# Mutational analysis of a nanobody designed against a signal peptidase

The target is the endoplasmic reticulum-type signal peptidase of *Paenibacillus*.

Target sequence: MLASKGYVDIPSHGVSMFPLIRTGNICRFEPFSAERLQAGDILLYLSDKGVLVGHRYCRQTRENGRTLFICKGDSQDYDDPPLTSEQLLGRLVSIRKGRVELRADGLLLAGWGKIIIRLPLLSTGIHWYLRAARKLRGMKAVT

Starting nanobody, numbered sequentially rather than by an antibody scheme: DVQLQASGGGSVQAGGSLRLSCVASQNIESFLLMGWYRQVPGSQRERVALILDDWMMYAGSVEGRFTISRDNAKNSIYLQMNNLKPEDSAVYYCRANSGSFYWGQGTQVTVSS

Here is the predicted structure of the unmutated complex.
Amino acid sequence: MLASKGYVDIPSHGVSMFPLIRTGNICRFEPFSAERLQAGDILLYLSDKGVLVGHRYCRQTRENGRTLFICKGDSQDYDDPPLTSEQLLGRLVSIRKGRVELRADGLLLAGWGKIIIRLPLLSTGIHWYLRAARKLRGMKAVT
Amino acid sequence: DVQLQASGGGSVQAGGSLRLSCVASQNIESFLLMGWYRQVPGSQRERVALILDDWMMYAGSVEGRFTISRDNAKNSIYLQMNNLKPEDSAVYYCRANSGSFYWGQGTQVTVSS
Repeated sequence: MLASKGYVDIPSHGVSMFPLIRTGNICRFEPFSAERLQAGDILLYLSDKGVLVGHRYCRQTRENGRTLFICKGDSQDYDDPPLTSEQLLGRLVSIRKGRVELRADGLLLAGWGKIIIRLPLLSTGIHWYLRAARKLRGMKAVT
Repeated sequence: DVQLQASGGGSVQAGGSLRLSCVASQNIESFLLMGWYRQVPGSQRERVALILDDWMMYAGSVEGRFTISRDNAKNSIYLQMNNLKPEDSAVYYCRANSGSFYWGQGTQVTVSS
């Protein structure tokens, strides 16, 4: 009897996909075809150091005849190191936030994906917001 | 301190089958990602098959011929290799990842034409 579910649920950690994906959200990933990737999809990939990363797919590039994939965290103002197709594992299909589930193809998640990749200053603004928020919390904790 | 013990390698003629086993010294339910890699002398290790929870992924060169599986009760993962080809000859390694990565010792697979 085959028990495969065809998906995997990954708990999110950190702030790299803030504000949409936050620590403790459960991200569901499924298989995908590289030819069906669209800018704004969130990919699960295996980094060169063997770490699972869930970041937003921005674009393809070619280098020395090879196709490479460029991803980035929503709260980061820099691209991840380029990825080969062998590093790509899955595509986000939903986010569970407690008892609420948001679909990746829903208006909220799909709309955000289009906005964040087309407006790179928004990632910069999120980055600075997070740095400022940490400083304010740090100032309040120090007496 | 996790130890992985791989076995099941050997020599086989092209078209034949082998089943690799990898037994962990600890409960593998704590490892979300496990898999099989292979290395031909003079090349880097390449990914052959991964299992992420219940989700199985394969390199294109082995898709349809190889099957990875996981048995949590036996603390093991397996690689069923069917319709073997000479280009599948390599040292096969199992790997587990949970914050850190752990490798098993290699097991040689040799496919003669």

All structures and effects on binding are a prediction model's estimates, presumably reasonable but not measured.

## 1. L33A, W55R, M56H and R95P

Together, L33A in CDR1, W55R and M56H in CDR2, and R95P in CDR3 are predicted to be damaging. Neither this candidate nor the starting design has a reliable placement on the target, so contacts cannot explain the result. The starting design remains the incumbent.

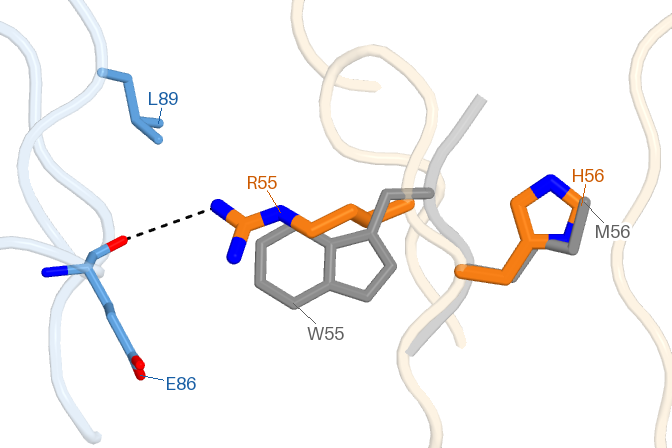
W55R and M56H with target Glu86 and Leu89, the old binder overlaid on the new pose; old side chains are gray, new ones orange and target residues blue. These views use one predicted model apiece and draw its polar contacts as dashes; the text counts only contacts that most of the models share.

## 2. L50K

The CDR2 mutation L50K is expected to be damaging and is dropped. It puts a positive charge in place of a hydrophobic side chain, and the binding mode stays unresolved.

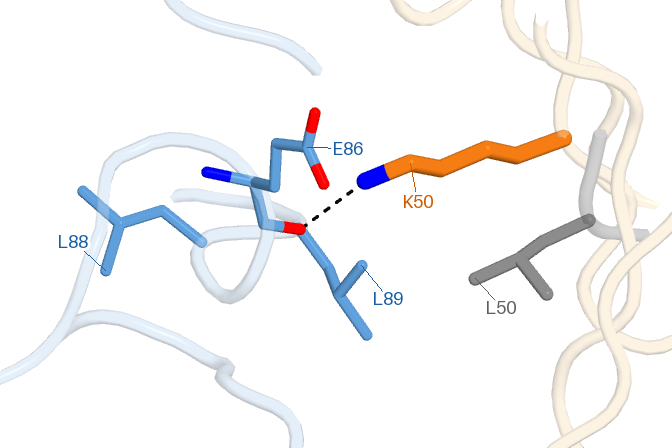
L50K with target Glu86, Leu88 and Leu89.

## 3. W55K

For W55K in CDR2, the prediction is damaging. Losing a broad aromatic surface may matter, although no dependable pose supports that inference. The binder keeps Trp55.

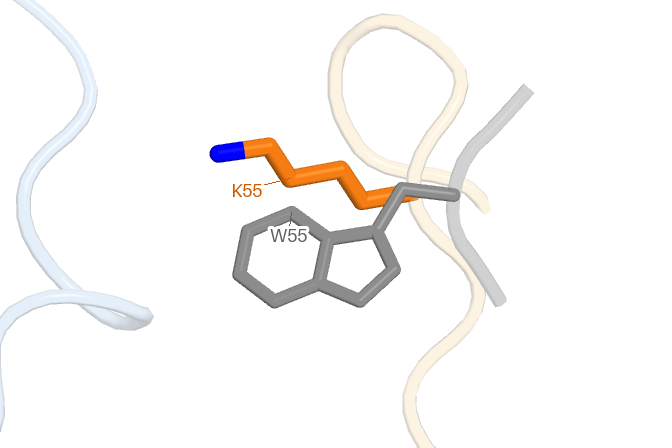
W55K, with the old binder overlaid on the new pose and no target residue near enough to draw.

## 4. N97Y

N97Y in CDR3 is modelled as damaging and is discarded. With a bulky ring replacing the small amide, the nanobody still has no well-defined position on the target.

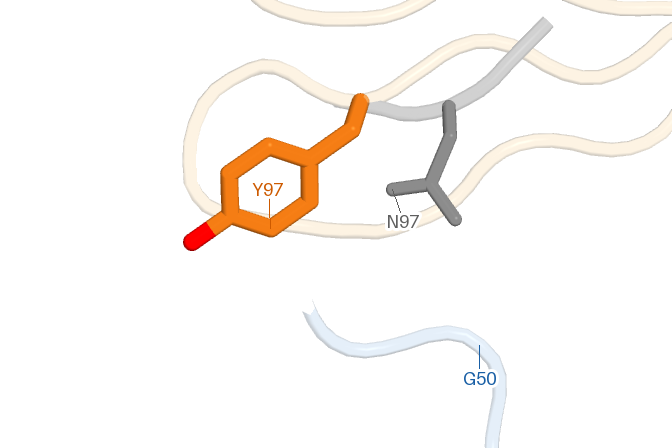
N97Y with target Gly50.

## 5. L52F, D53R, S100G and F101Y

Combining L52F and D53R in CDR2 with S100G and F101Y in CDR3 is predicted to be tolerated, with essentially no net change. A defined pose nevertheless appears. Binder Phe52 rests on hydrophobic target Val8, Ile10 and Leu52, while Arg53 grazes target Asp9 and Ile10. Binder Tyr101 hydrogen-bonds to the backbone of target Leu46 and Ser47 and lies against Leu46 and Asp48, and binder Gly100 just reaches target Lys49. These contacts bring no overall gain, so the incumbent stands.

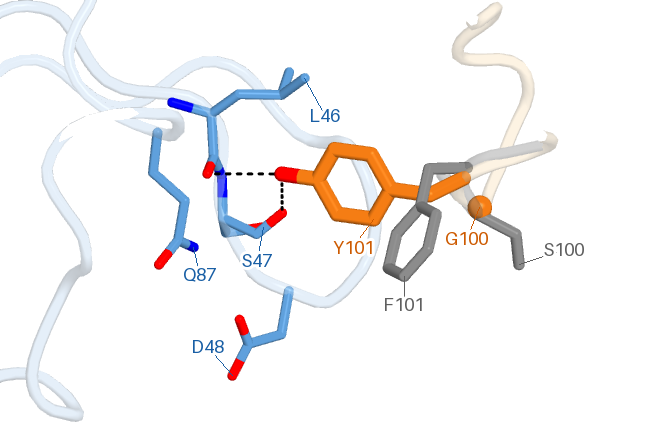
F101Y and S100G with target Leu46, Ser47, Asp48 and Gln87, the old binder overlaid on the new pose.

## 6. L32H, L50I, L52T and N97D

The set L32H, L50I, L52T and N97D, spanning all three CDRs, is computed to be damaging. Two leucines become polar residues, but the pose is uncertain and no single mutation can be blamed. None is kept.

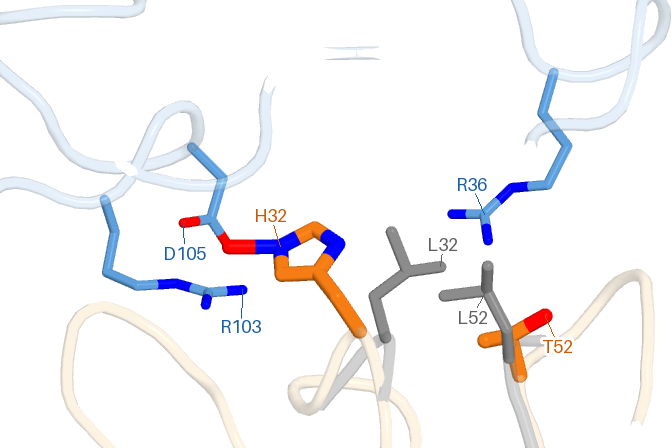
L32H and L52T with target Arg36, Arg103 and Asp105, the old binder overlaid on the new pose.

## 7. N97S

N97S in CDR3 is predicted to be advantageous and gives a new incumbent. The nanobody acquires a defined pose, with its Ser97 lightly touching target Leu46 and Gly50. Given the tyrosine result, a small polar side chain plausibly fits here more easily.

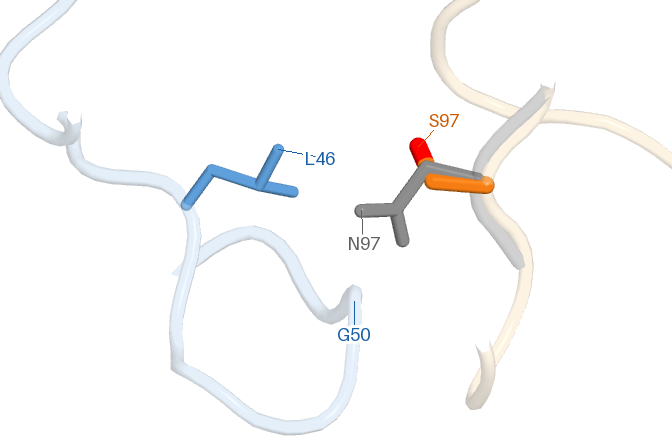
N97S with target Leu46 and Gly50, the old binder overlaid on the new pose.

## 8. Y58V

In CDR2, Y58V is predicted to be strongly damaging and is rejected. Binder Tyr58 only brushes target Leu2, yet with the short, branched valine the pose becomes unreliable. So slight a contact does not explain so large a loss.

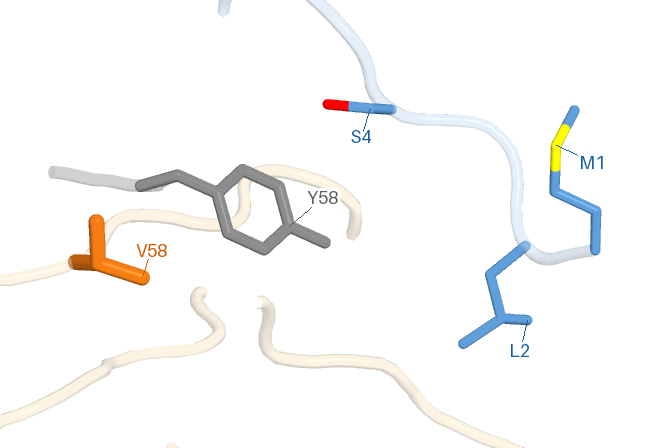
Y58V with target Met1, Leu2 and Ser4.

## 9. Y58K

Y58K is expected to be severely damaging. Exchanging the ring beside target Leu2 for a flexible, charged chain again leaves no settled pose, suggesting that this incumbent is easily disturbed. Binder Tyr58 stays.

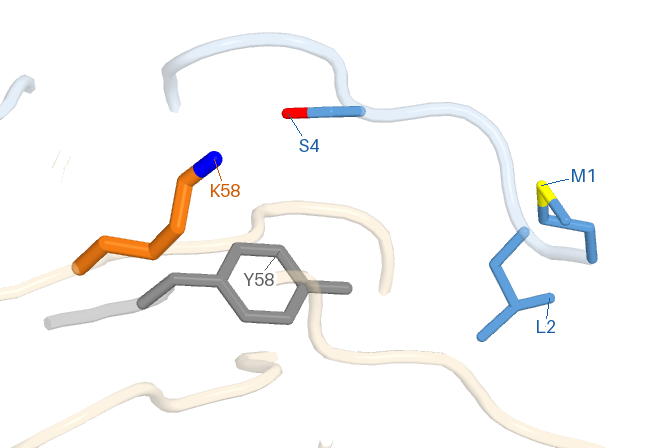
Y58K with target Met1, Leu2 and Ser4.

## 10. D53R

The CDR2 charge reversal D53R is modelled as advantageous and joins N97S in the incumbent. Binder Asp53 has no consistent partner, whereas Arg53 skims the target strand from Val8 to Pro11. A positive side chain may suit the neighbourhood of target Asp9 better than a negative one. Nearby, binder Trp55 gains packing against target Leu89, although binder Asp54 loses its salt bridge to target Lys5 and binder Met56 its packing against target Ser4.

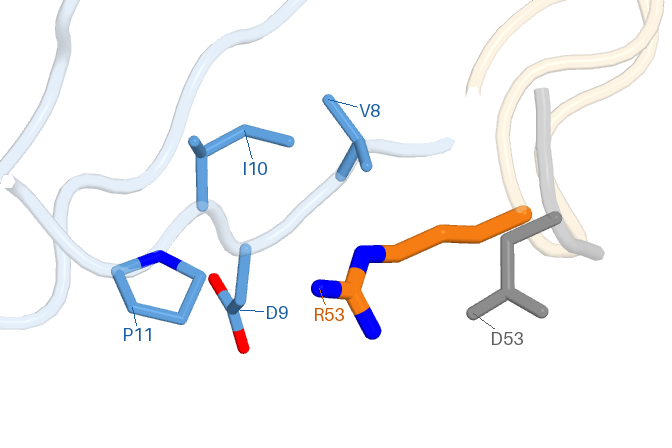
D53R with target Val8, Asp9, Ile10 and Pro11.

## 11. M56F

A strongly damaging effect is predicted for M56F in CDR2, and the incumbent is retained. Binder Met56 makes only marginal contact with target Ser4, but with phenylalanine no trustworthy pose remains. The rigid ring may be hard to accommodate in this background, though the contacts do not show why.

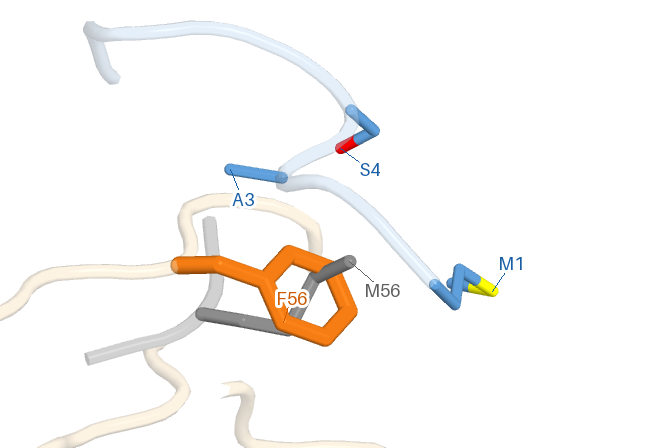
M56F with target Met1, Ala3 and Ser4.

## 12. R95Y

R95Y in CDR3 is computed to be highly damaging and is not adopted. Binder Arg95 grazes target Leu46, while Tyr95 instead packs against target Gly50 and hydrogen-bonds to its backbone. Binder Ser97 loses its packing and Gly99 its backbone hydrogen bond with that same glycine, and the binder's framework Arg47 no longer packs against target Glu86. In this loop sequence, the tyrosine appears to displace more than it contributes.

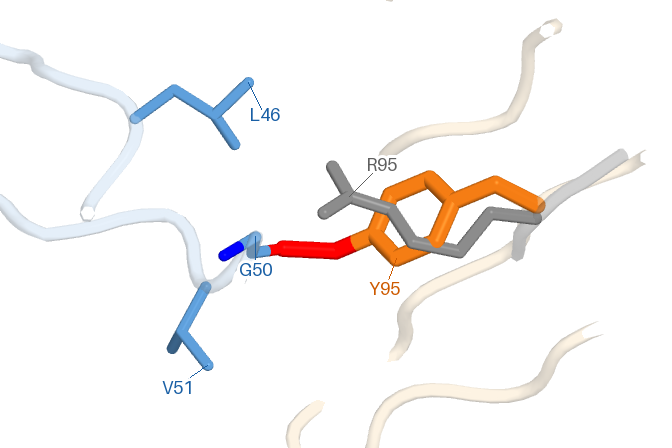
R95Y with target Leu46, Gly50 and Val51, the old binder overlaid on the new pose.

## 13. G99K

The CDR3 mutation G99K is predicted to be severely damaging. The backbone hydrogen bond between binder Gly99 and target Gly50 gives way to a glancing contact with target Val51. Binder Ser97, Ser100 and Phe101 lose interactions with target Gly50, Lys49 and Asp48, respectively, although the backbone of binder Met56 gains a hydrogen bond to target Ser4. Glycine may permit a loop shape that lysine disfavors, and it is kept.

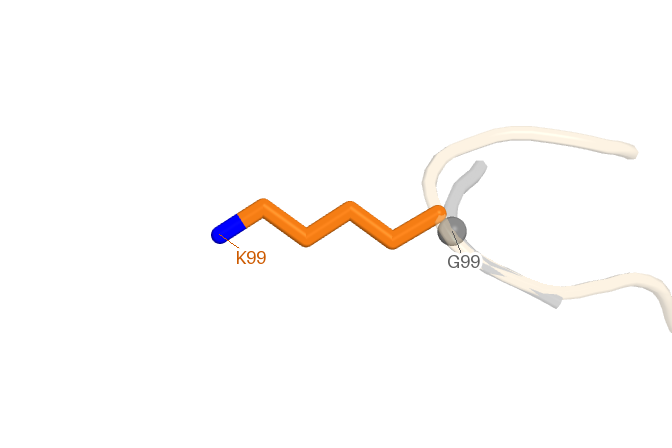
G99K, with the old binder overlaid on the new pose and no target residue within drawing range.

## 14. M57L, R95Y, S98R and F101H

M57L in CDR2, together with R95Y, S98R and F101H in CDR3, is predicted to be advantageous, and all four enter the incumbent. Binder His101 preserves the phenylalanine's packing against target Leu46, Asp48, Lys49 and Gly50 and adds hydrogen bonds to the backbone of Asp48 and Gly50, as a polar ring can. Binder Tyr95 now lies against target Leu46. Binder Arg98, like the serine it replaces, only brushes target Gly50, and binder Leu57 keeps target Leu2 while releasing Ser4.

Elsewhere, binder Leu33 meets target Leu52, and binder Arg47 gains hydrogen bonds with target Ser85 and Glu86. The packing of binder Ser97 and the backbone hydrogen bonds of Gly99 and Ser100 are lost. No mutation can take individual credit, but the contrast with candidate 12 suggests that the effect of Tyr95 depends on its neighbours.

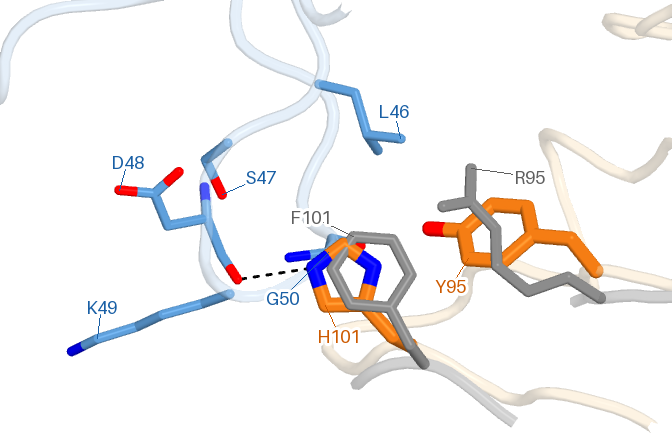
F101H and R95Y with target Leu46, Ser47, Asp48, Lys49 and Gly50.

## 15. M56F

On the current incumbent, M56F is expected to be tolerated, with no appreciable change. The hydrogen bond from the backbone of binder Met56 to target Ser4 is replaced by light contacts with target Met1, Leu2 and Ser4, and binder Leu50 loses its packing against target Leu2. The interface may now be more robust than in candidate 11, but the mutation is not carried forward.

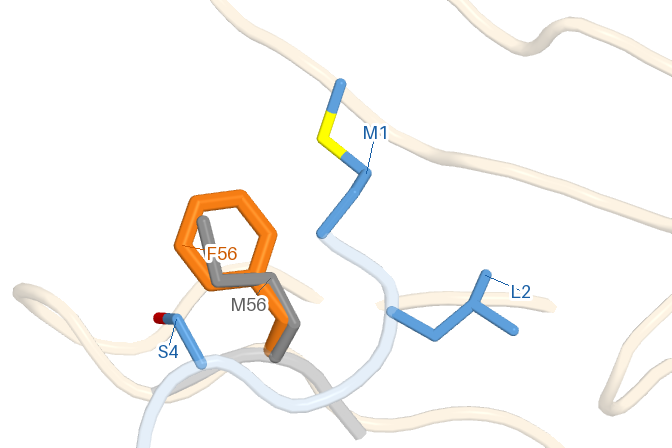
M56F with target Met1, Leu2 and Ser4.

## 16. Y58T

Y58T in CDR2 is modelled as tolerated but neutral, leaving the incumbent in place. Binder Tyr58 shares a backbone hydrogen bond with target Ala3, whereas Thr58 merely grazes target Leu2 and Ala3, and binder Leu50 again loses its packing. Both the substitution and the background differ from candidates 8 and 9, so either could account for the milder result.

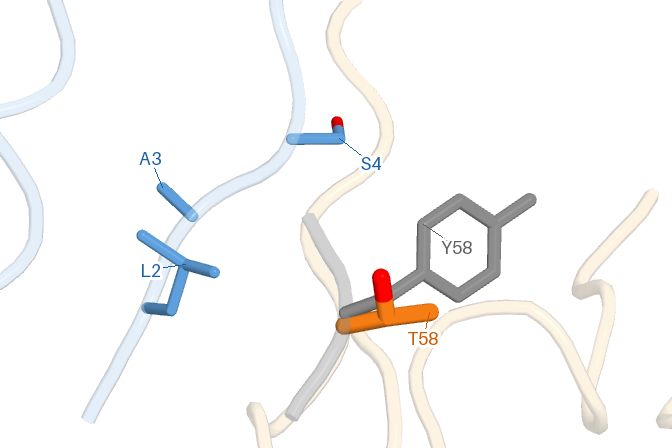
Y58T with target Leu2, Ala3 and Ser4.

## 17. A59F

A59F in CDR2 is predicted to be advantageous and is carried forward. Binder Ala59 scarcely reaches target Leu2, but Phe59 packs against target Met1, a good hydrophobic partner for an aromatic ring. Binder Met56 and Tyr58 gain backbone-to-backbone hydrogen bonds with target Ser4 and Leu2, respectively, and binder Leu52 meets target Ile10. This pairing along the target's N-terminus apparently outweighs the lost packing of binder Arg47, Leu50 and Leu57 against target Leu2.

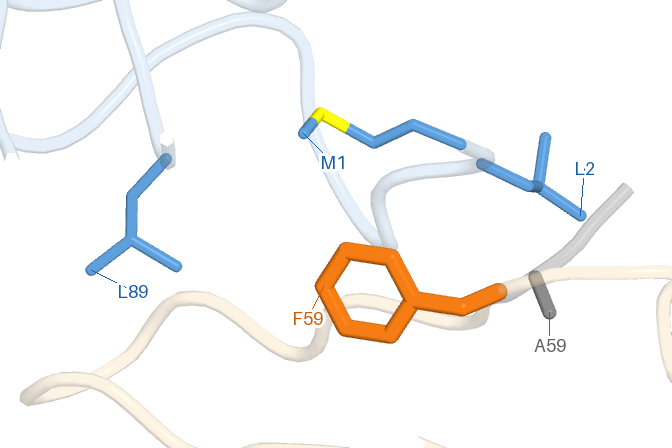
A59F with target Met1, Leu2 and Leu89.

## 18. H101E

For H101E in CDR3, the computed effect is damaging, so histidine stays. Binder Glu101 still lies against target Lys49 and Gly50, but lacks the histidine's packing against target Leu46 and Asp48 and its hydrogen bonds to the target backbone. Binder Leu33 also loses its packing against target Leu52. A carboxylate cannot donate hydrogen bonds and may be repelled by target Asp48.

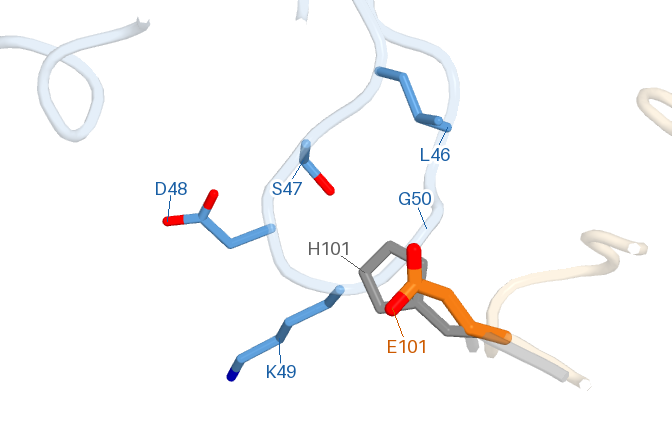
H101E with target Leu46, Ser47, Asp48, Lys49 and Gly50.

## The final design and the target's preferences

Candidate 17 is the best overall, carrying D53R, M57L, A59F, R95Y, N97S, S98R and F101H. Together these are predicted to be strongly advantageous over the start, and the interface is modelled with confidence.

Final sequence: DVQLQASGGGSVQAGGSLRLSCVASQNIESFLLMGWYRQVPGSQRERVALILRDWMLYFGSVEGRFTISRDNAKNSIYLQMNNLKPEDSAVYYCYASRGSHYWGQGTQVTVSS

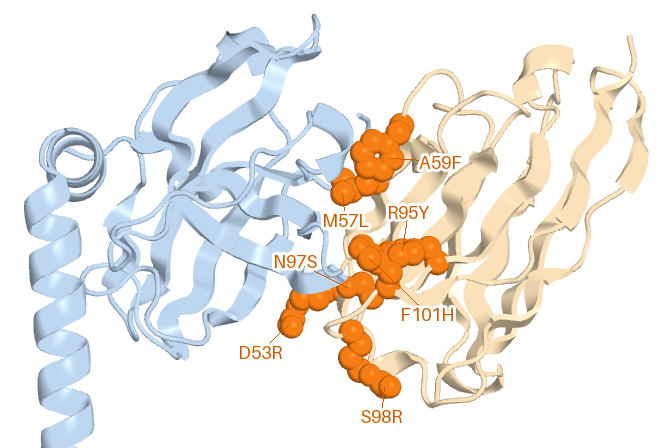
The final complex, with the target pale blue, the binder pale orange and side chains that differ from the start as orange spheres.

The predictions favor a CDR2 that runs along the target's N-terminal segment. Binder positions 56 and 58 pair with its backbone, while Leu57 and an aromatic residue at 59 cover target Met1. Binder Trp55 supplies a broad ring against target Ala3, Lys5, Tyr7, Val8, Glu30 and Pro31, and hydrophobic binder Leu52 meets target Val8 and Ile10. Arginine is preferred to aspartate at binder position 53, where it hydrogen-bonds to the backbone of target Asp9, and binder Asp54 forms a salt bridge with target Lys5.

Around target residues 46 to 52, the predictions favor a small polar side chain at binder position 97 and a ring able to donate hydrogen bonds at 101. Binder Leu32, Leu33 and Tyr95 between them cover target Leu46 and Leu52. The binder's framework Arg47 adds hydrogen bonds to the backbone of target Glu86 and Leu88.

In the backgrounds tested, the predictions disfavor lysine at binder positions 50, 55, 58 and 99, valine at 58, tyrosine at 97 and glutamate at 101. Mutations at 56, 58 and 95 fare differently from one candidate to another, so they are best reassessed whenever the surrounding interface changes.